# Interface mutations in an antibody Fv modelled against DapX

The starting design was a 226-residue antibody Fv, modelled against the DapX protein of Pseudomonadota, or possibly one domain of it. Its CDR loops lay across a set of target strands and reached an adjoining helix and nearby loops. All effects on binding were estimated from computed structures, and none was tested by experiment.

Target sequence: MNVISAGLDKSATDAANRAQNRASTTMDVQSAADDTGLPMLVVRGPFNVVWQRLPAALEKVGMKVTDSTRSQGNMAVTYKPLSDSDWQELGASDPGLASGDYKLQVGDLDNRSSLQFIDPKGHTLTQSQNDALVAVFQAAFSK

Starting design: VH: QVQLVQSGAEVKKPGASVKVSCKAFGYTFTHYVMHWVRQAPGQGLEWVGWINGSSGDTNYAQKFQGRVTMTRDTSISTAYMELSRLRSDDTAVYYCAREQHPFQTLDIWGQGTMVTVSS VL: DIQMTQSPSSVSASVGDRVTIACRASESNIWFFNWYQQRPGKAPQLLIYAASNLQSGVPSRFSGSGSGTDFTLTINSLQPEDFATYYCQQSKGDTFTFGGGTKLEIK

Predicted structure:
Amino acid sequence: MNVISAGLDKSATDAANRAQNRASTTMDVQSAADDTGLPMLVVRGPFNVVWQRLPAALEKVGMKVTDSTRSQGNMAVTYKPLSDSDWQELGASDPGLASGDYKLQVGDLDNRSSLQFIDPKGHTLTQSQNDALVAVFQAAFSK
Amino acid sequence: QVQLVQSGAEVKKPGASVKVSCKAFGYTFTHYVMHWVRQAPGQGLEWVGWINGSSGDTNYAQKFQGRVTMTRDTSISTAYMELSRLRSDDTAVYYCAREQHPFQTLDIWGQGTMVTVSS
Amino acid sequence: DIQMTQSPSSVSASVGDRVTIACRASESNIWFFNWYQQRPGKAPQLLIYAASNLQSGVPSRFSGSGSGTDFTLTINSLQPEDFATYYCQQSKGDTFTFGGGTKLEIK
């Protein structure tokens, strides 16, 4: 059972803990799994807001949007890892993702949005890779 | 328990319009995109278009531009497809199907609605 | 729109045979590629997603492969319930296209 919160025992607990710890931030990012158990990030914000902010946030973490279809929630992005010093400047750690072309699916979860990455080989991220992106995108969405 | 239930068969004359419904059960309708796919007797599958359950945004196959309208009513988790100016070659079974992310699969299909266009 | 060409359009085979069905996209820039099975009188069902991944509940005798423009579906050791029509499907952002279908008939 995933939900928006799929894997309710673990994912819901993880989400609650992160939200509580970040009550004062401008944009909260959590790790979760979808209804089928695939990893996703959950961003606290409605789809319109997250969609509008995504290109700038992606660019901060070395991802450039090359194509998008808002009505489907799709983005094609090219990823080039930042240097170690650029990661430090962002306030995050290198998530260890391979460079290349990713697909990004953005889902509308009412007052939250999901982000699901498909790597250059056509696979979803592992849960560990997804978890590593939490701090990355938390930093990227900060003002 | 996830399922899509479509409205019943329709018989129409050329020039008329038909509106088929597709009600979703067992999942949050607004979190998904709904597709319509038709199949003429003895023929293959033909993509008609989709509607985003949340935004209501649509995209139609070029062949159907100007004749198809897709709508939804989020309060009853129902998608609709209306095809106007019907002709005999619009006779087909019309399916609704849910798009599952992130691979854009059509993972749940309705039972199909037969639309027959004859004089 | 991207065209999807399936071959053969029909094939006769016996229970226990191995069958390969091909699908070719007119362009290499498709996003995702999926296979569906349609038994007579039934709605299609998702069989394989992202070219090579079996949908839950699909027997391991089914497999898919391919990339770019060329994709194949292979059925090892055909069973009576496998006699159906198979469709490939591509997606590219906001558009979807099905292949013409391959009808698998008992010999």
């Amino acid at each position: 059972m995933n939900v928006i919160s799929a894997g309710l025992d673990k994912s819901a607990t993880d989400a609650a803990n992160r939200a509580q710890n970040r009550a004062s931030t401008t944009m909260d990012v959590q790790s979760a799994a979808d209804d089928t158990g695939l990893p996703m990030l959950v961003v606290r914000g409605p789809f319109n807001v997250v969609w509008q902010r995504l290109p700038a946030a992606l660019e901060k973490v070395g991802m450039k949007v090359t194509d998008s279809t808002r009505s489907q929630g799709n983005m094609a992005v090219t990823y080039k890892p930042l240097s170690d010093s650029d990661w430090q400047e962002l306030g995050a750690s290198d998530p260890g993702l391979a460079s290349g072309d990713y697909k990004l699916q953005v889902g509308d979860l009412d007052n939250r949005s999901s982000l699901q990455f498909i790597d250059p080989k056509g696979h979803t991220l592992t849960q560990s890779q997804n978890d590593a992106l939490v701090a990355v995108f938390q930093a990227a969405f900060s003002k | 328990q996830v399922q899509l239930v479509q409205s019943g068969a329709e018989v129409k004359k050329p020039g008329a319009s038909v509106k088929v419904s597709c009600k979703a059960f067992g999942y949050t309708f607004t979190h998904y995109v709904m597709h319509w796919v038709r199949q003429a007797p003895g023929q293959g599958l033909e993509w008609v278009g989709w509607i985003n359950g949340s935004s209501g945004d649509t995209n139609y196959a070029q062949k159907f531009q100007g004749r198809v309208t897709m709508t939804r009513d989020t309060s009853i988790s129902t998608a609709y497809m209306e095809l106007s100016r019907l002709r005999s070659d619009d006779t087909a079974v019309y399916y609704c199907a849910r798009e599952q992310h992130p691979f854009q699969t059509l993972d749940i299909w309705g039972q199909g609605t037969m639309v027959t266009v004859s004089s | 729109d991207i065209q999807m060409t399936q071959s053969p359009s029909s094939v006769s085979a016996s229970v226990g045979d191995r069958v390969t069905i091909a699908c070719r996209a007119s362009e290499s820039n498709i996003w995702f590629f999926n296979w569906y099975q349609q038994r007579p009188g039934k709605a299609p069902q998702l069989l394989i997603y992202a070219a090579s991944n079996l949908q839950s509940g699909v027997p391991s005798r089914f497999s898919g492969s391919g990339s770019g423009t060329d994709f194949t579906l292979t059925i090892n050791s055909l069973q009576p319930e496998d006699f159906a029509t198979y469709y490939c499907q591509q997606s590219k952002g906001d558009t979807f296209t099905f292949g013409g279908g391959t009808k698998l008939e008992i010999k």

Numbering is sequential along each chain and follows no antibody scheme. Binder residues carry the prefix VH or VL, and all others belong to the target.

In CDR-H3, VH H101 hydrogen-bonded to target Q105, VH P102 rested against L38, Q105, Q116 and I118, and VH F103 covered I118 and T124. Target S71 and Q72, in the helix, lay against VH W50, with VH N52 and VH D57 meeting S71 and VH E99 hydrogen-bonding to Q72. Elsewhere, VH H31 touched L109, while VH Y32 and VH S54 hydrogen-bonded to D35 and D108, respectively. VL W31 lay over N74, A76 and K103, VL F32 against I118, and VL D94 against T69. Each mutant was made from and compared with the baseline, meaning the best design up to that point.

## VH W50->L/VH P102->W

The double mutant VH W50->L/VH P102->W was predicted to weaken binding greatly. The original tryptophan had covered target S71 and Q72, and the proline had fitted against L38, Q105, Q116 and I118. The mutant could not be placed reliably on the target. Lost aromatic surface at the helix or crowding over the strands could have been responsible, but the two effects were not separated.

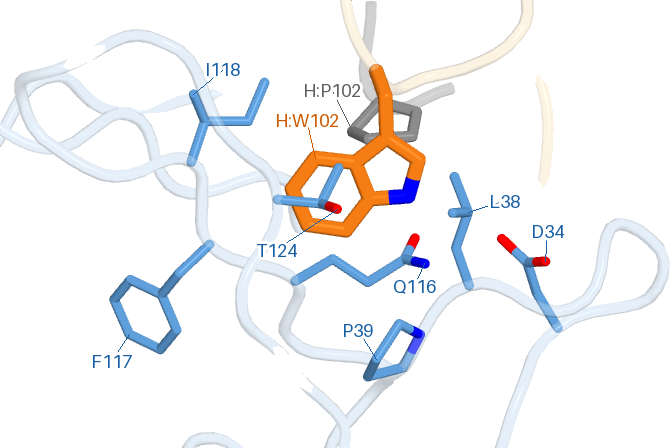
VH P102->W near target L38, Q116 and I118, with the old side chain in gray, the new one in orange and target residues in blue. Only one of the repeated predictions is pictured each time, with dashes for its possible hydrogen bonds; the description keeps to bonds found in a majority of the models.

## VH H101->T

The calculation strongly disfavored VH H101->T in CDR-H3. Histidine had both touched and hydrogen-bonded to target Q105, whereas threonine yielded no dependable model of the complex. Although threonine can form hydrogen bonds, its short, branched side chain probably lacked the reach.

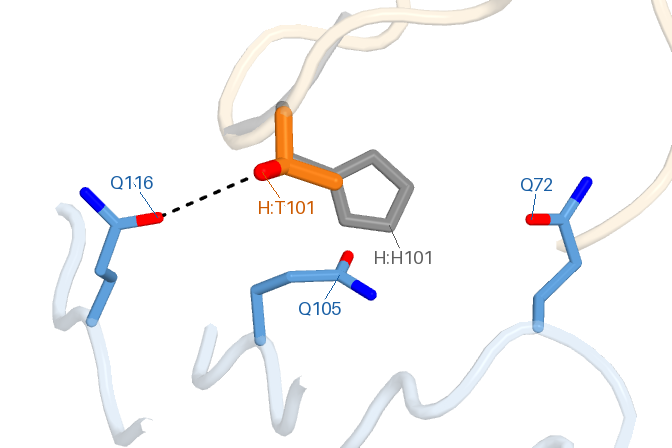
VH H101->T with target Q72, Q105 and Q116.

## VL W31->L

VL W31->L, in CDR-L1, was expected to reduce affinity sharply. The indole had spanned target N74, A76 and K103, and without it the binding orientation became uncertain. Since leucine is also hydrophobic, the result suggested that this patch of strands called for a broad, flat surface.

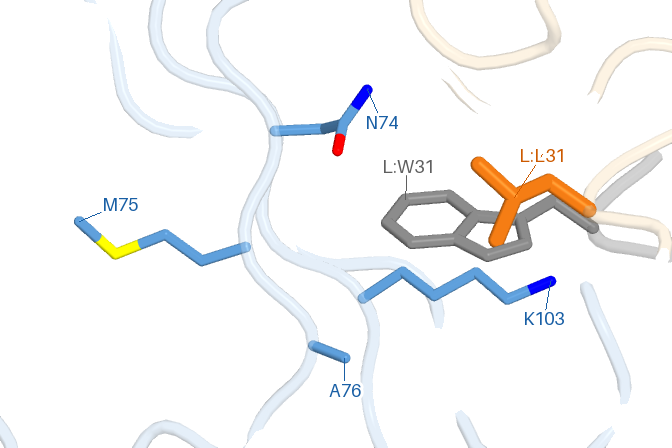
VL W31->L beside target N74, A76 and K103.

## VH H101->Y

A large loss of affinity was predicted for VH H101->Y. No trustworthy arrangement emerged to show what replaced the histidine's hydrogen bond to target Q105. A ring alone was apparently insufficient, perhaps because tyrosine is bulkier and holds its polar group in a different place.

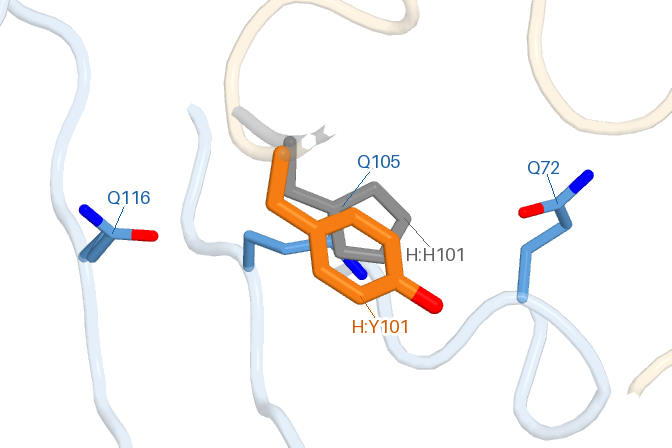
VH H101->Y near target Q72, Q105 and Q116.

## VH P102->N/VL W31->G

Together, VH P102->N/VL W31->G were heavily disfavored by the calculation. They removed the proline lying against target Q116 and I118 and the indole covering N74, A76 and K103, leaving no well-defined complex. Both mutations would be expected to shed nonpolar surface and loosen their loops, though the share of each was unknown.

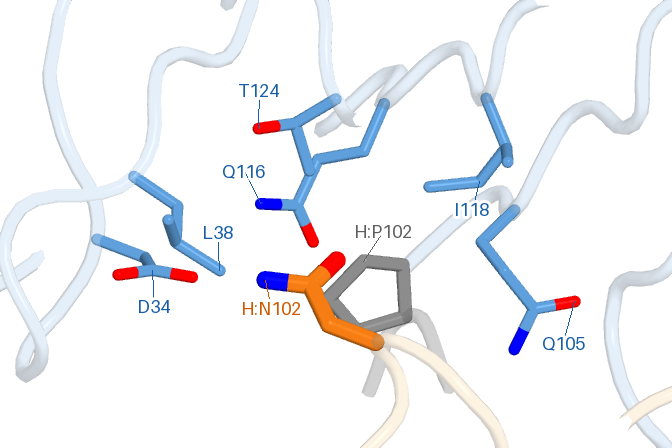
VH P102->N, superimposed on the baseline pose, with target L38, Q105, Q116 and I118.

## VH F103->Y

VH F103->Y was predicted to weaken binding severely. The phenyl ring had rested on target I118 and T124, and adding a hydroxyl left the Fv without a credible placement. The ring tip may have had too little room, or no partner for a buried polar group.

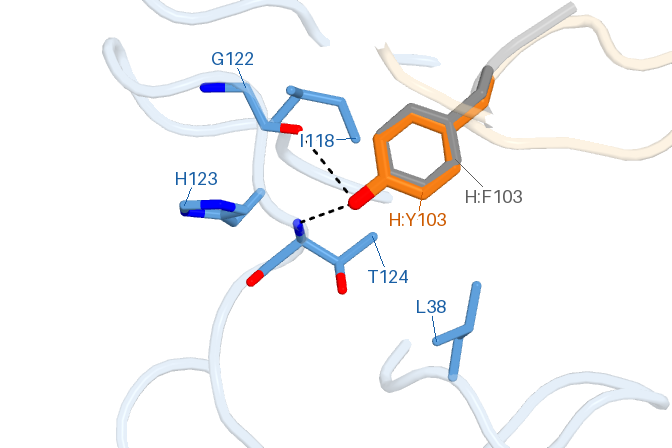
VH F103->Y among target L38, I118, G122 and T124.

## VH H101->R

VH H101->R was predicted to strengthen binding and became the baseline. Arginine kept the hydrogen bond to target Q105 and added bonds to the side chain and backbone of Q72. Meanwhile, VH E99 lost its bond to Q72, and VH P102 lost contact with L38. A long, flexible side chain ending in several hydrogen-bond donors plausibly suited these glutamines in a way that short threonine and the rigid rings could not match.

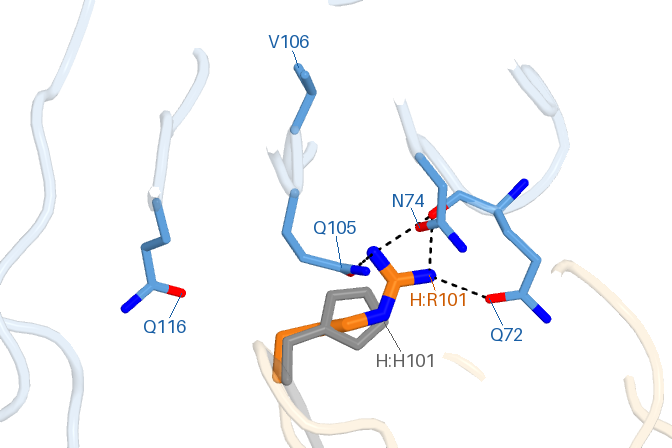
VH H101->R with target Q72, N74 and Q105.

## VH P102->E/VH F103->L

The mutant VH P102->E/VH F103->L was expected to reduce affinity greatly relative to the new baseline. Proline and phenylalanine had jointly covered target Q105, Q116, I118 and T124, but their replacements could not be positioned with confidence. A charge near hydrophobic I118 and the loss of an aromatic ring were both possible causes.

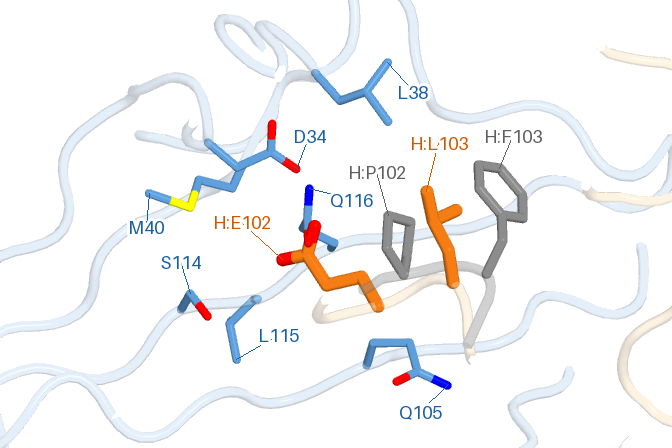
VH P102->E/VH F103->L, overlaid on the baseline pose, near target L38, Q105 and Q116.

## VH H31->D/VL G93->A

The calculation disfavored VH H31->D/VL G93->A. In the baseline, the CDR-H1 histidine touched target L109 and hydrogen-bonded to D110, whereas aspartate only grazed D108. The CDR-L3 alanine turned glycine's marginal contacts into packing against T69 and a backbone hydrogen bond to N74. CDR-H3 contacts also rearranged, and VH Q104 lost a bond to Q72. Repulsion from acidic D108 and D110 was a reasonable explanation, although neither mutation was examined alone.

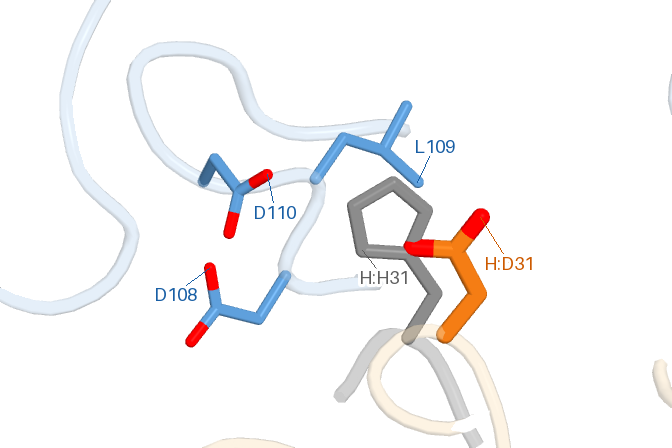
VH H31->D beside target D108, L109 and D110.

## VH P102->L

VH P102->L was predicted to weaken binding. Leucine retained contact with target Q116 and I118 but exchanged Q105 for T124, and neighbouring VH R101 now touched Q105 without hydrogen-bonding to it. Proline's compact ring probably held the loop in a shape that a larger hydrophobic residue did not preserve.

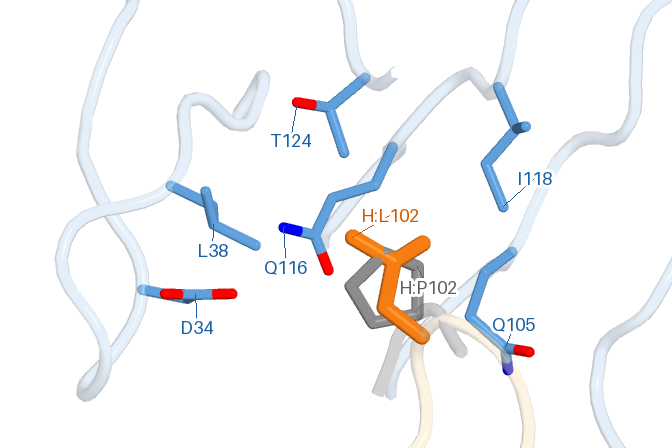
VH P102->L with target Q105, Q116, I118 and T124.

## VH R101->Y/VL I30->F

Affinity was expected to fall steeply with VH R101->Y/VL I30->F. Tyrosine lay against target Q105 but made none of arginine's hydrogen bonds to Q72 and Q105, and the Fv shifted on the target. VL I30 had only brushed K103, and phenylalanine found no lasting contact. The earlier tyrosine mutant pointed to the VH mutation as the likelier cause, without excluding a VL contribution.

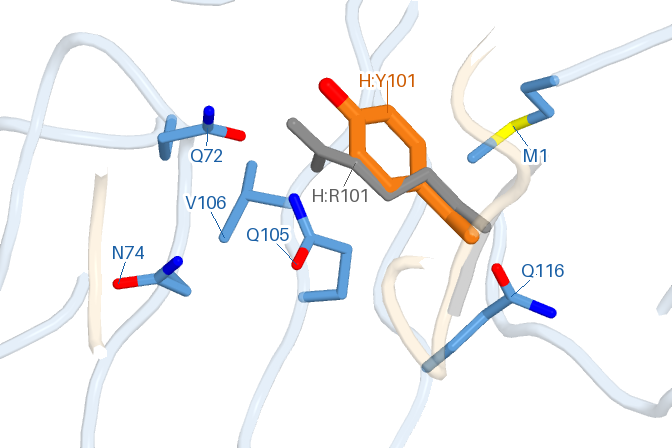
VH R101->Y near target Q72, N74 and Q105.

## VL F32->R

VL F32->R was strongly disfavored by the calculation. The CDR-L1 phenylalanine had lain against target K103 and I118, while arginine scarcely reached N74. Despite some new packing nearby, VH R101 lost its bond to Q105, VL W31 left A76 and VL D94 left T69. A positive charge seemed poorly suited to a site formed by a lysine and an isoleucine.

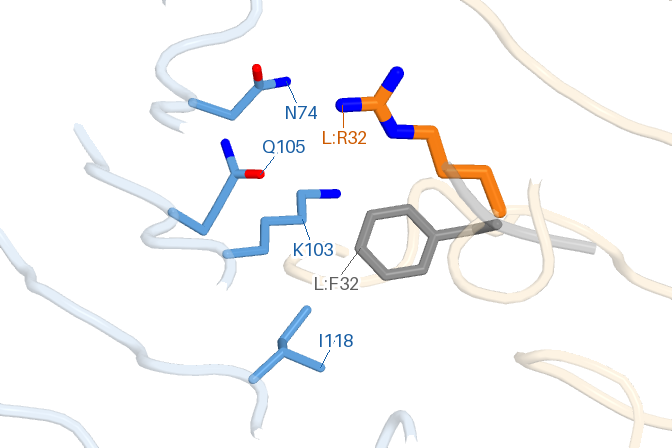
VL F32->R with target N74, K103 and I118.

## VH E99->D

VH E99->D left predicted affinity essentially unchanged and was not retained. Both acidic side chains made only glancing contact with target Q72. VH P102 regained L38 and VL D94 formed a hydrogen bond to S71, but these brought no clear benefit.

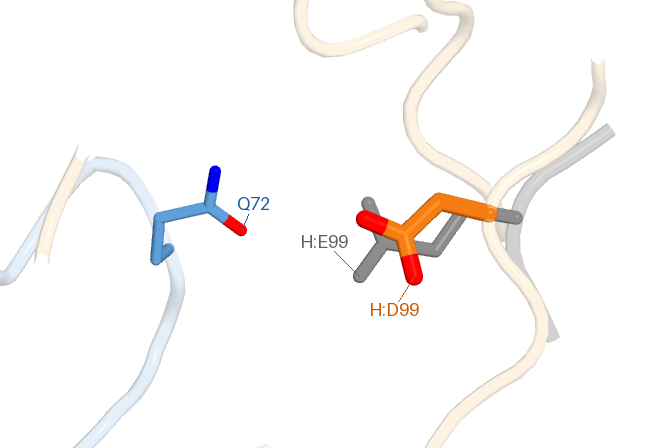
VH E99->D beside target Q72.

## VH E99->N

VH E99->N was expected to enhance affinity greatly and joined VH R101 in the baseline. Asparagine, like glutamate, hardly touched target Q72. VH R101 settled against G107 while giving up its bonds to Q105 and the Q72 backbone, VH P102 regained L38, and VL D94 exchanged its T69 contact for a bond to S71.

These contacts did not readily explain so large a gain, particularly as aspartate had produced some of them. Because asparagine and aspartate are nearly equal in size, the benefit was more plausibly due to removing a negative charge near VH R101 and a target surface bearing several aspartates.

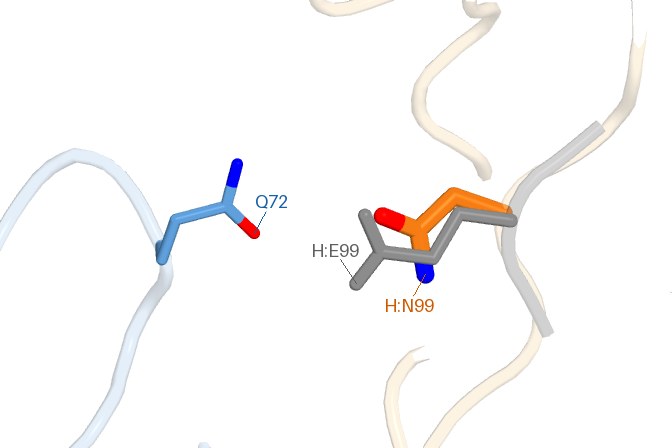
VH E99->N beside target Q72.

## VH T30->I/VH Y32->K

The CDR-H1 mutant VH T30->I/VH Y32->K was predicted to bind about as well as the baseline, which stayed in place. Isoleucine replaced threonine's hydrogen bond to target D110 with simple packing, and lysine replaced tyrosine's hydrogen bond to D35 with a salt bridge. VH H31 also lost its bond to D110. The gains and losses may have cancelled, or each may have mattered little.

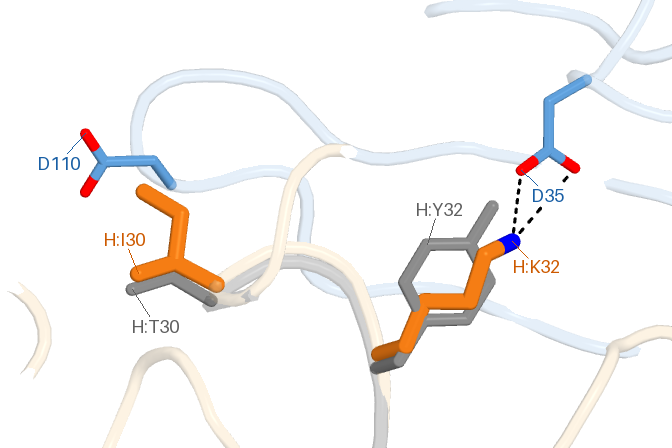
VH T30->I/VH Y32->K with target D35 and D110.

## VH W50->Y/VH L106->F

The calculation favored VH W50->Y/VH L106->F, and both mutations were carried forward. In CDR-H2, tyrosine preserved the aromatic contact with target S71 and Q72 and added a hydrogen bond to S71. Neither VH L106 nor VH F106 contacted the target consistently. VH V33 gained contact with Q72, VH H31 with D110, and VH N52 with the S71 backbone, while the interactions of VH T30 with D110, VH R98 with D35 and VH Q100 with T36 were lost. The tyrosine hydroxyl offered the most direct explanation, but phenylalanine could have acted indirectly by supporting CDR-H3.

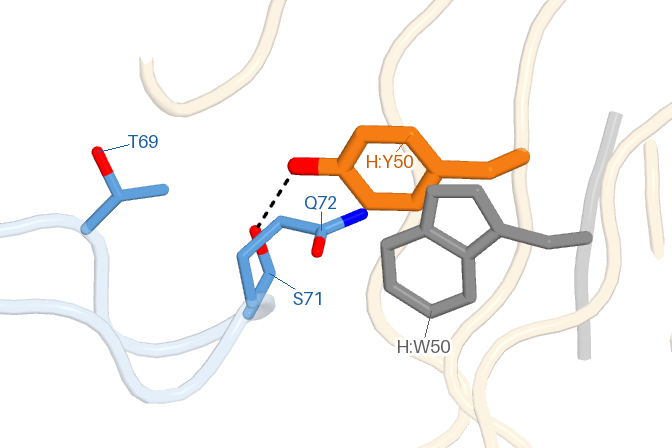
VH W50->Y near target T69, S71 and Q72.

## VL D94->S

VL D94->S was roughly neutral in the calculation and was not adopted. Serine lay against target T69 as aspartate had, suggesting that this CDR-L3 contact did not depend on charge.

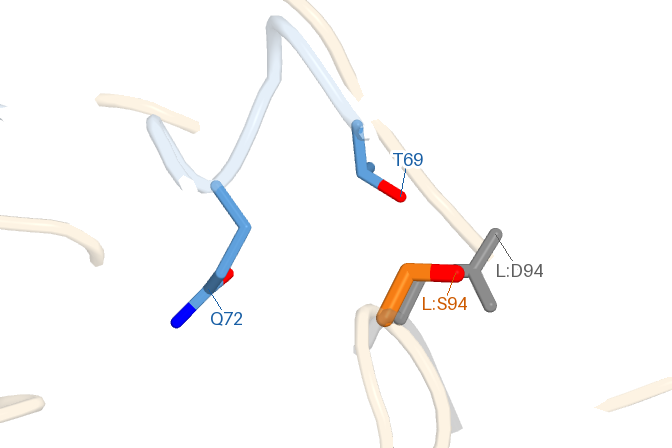
VL D94->S with target T69 and Q72.

## VH W50->Y/VH E99->N/VH H101->R/VH L106->F

The best design overall combined VH W50->Y/VH E99->N/VH H101->R/VH L106->F with an unchanged VL. It was predicted to bind far more strongly than the starting design, and its interface was modelled with confidence.

Final design: VH: QVQLVQSGAEVKKPGASVKVSCKAFGYTFTHYVMHWVRQAPGQGLEWVGYINGSSGDTNYAQKFQGRVTMTRDTSISTAYMELSRLRSDDTAVYYCARNQRPFQTFDIWGQGTMVTVSS VL: DIQMTQSPSSVSASVGDRVTIACRASESNIWFFNWYQQRPGKAPQLLIYAASNLQSGVPSRFSGSGSGTDFTLTINSLQPEDFATYYCQQSKGDTFTFGGGTKLEIK

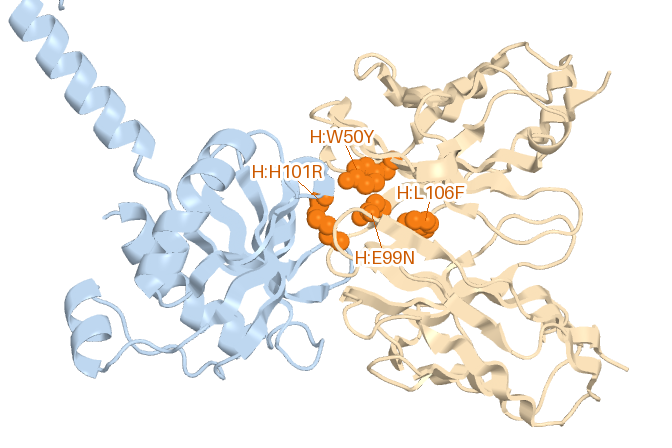
The whole final complex, with the target in pale blue, the binder in pale orange and side chains that differ from the start as orange spheres.

## What the predictions favored against DapX

Over the target strands, the predictions favored closely fitted nonpolar rings: compact VH P102 against L38, Q105, Q116 and I118, phenyl groups at VH F103 and VL F32 around I118, and the broad indole of VL W31 over N74, A76 and K103. Every mutant that altered one of these was disfavored, even when it added only a hydroxyl.

Near target Q72 and Q105, the preference was for long, cationic VH R101 over histidine, threonine or tyrosine, accompanied by neutral VH N99. The arginine finally rested against G107, so its value probably did not depend on one fixed set of hydrogen bonds. At the helix, VH Y50 supplied an aromatic ring able to hydrogen-bond to S71, although it was favored only as a pair with VH F106. VL D94 tolerated serine, and VH T30 and VH Y32 tolerated joint replacement.

The predictions argued against reshaping the rings over the strands, placing a positive charge beside target K103 and I118, leaving an acid at VH position 99 and, less certainly, setting an acid opposite target D108 and D110.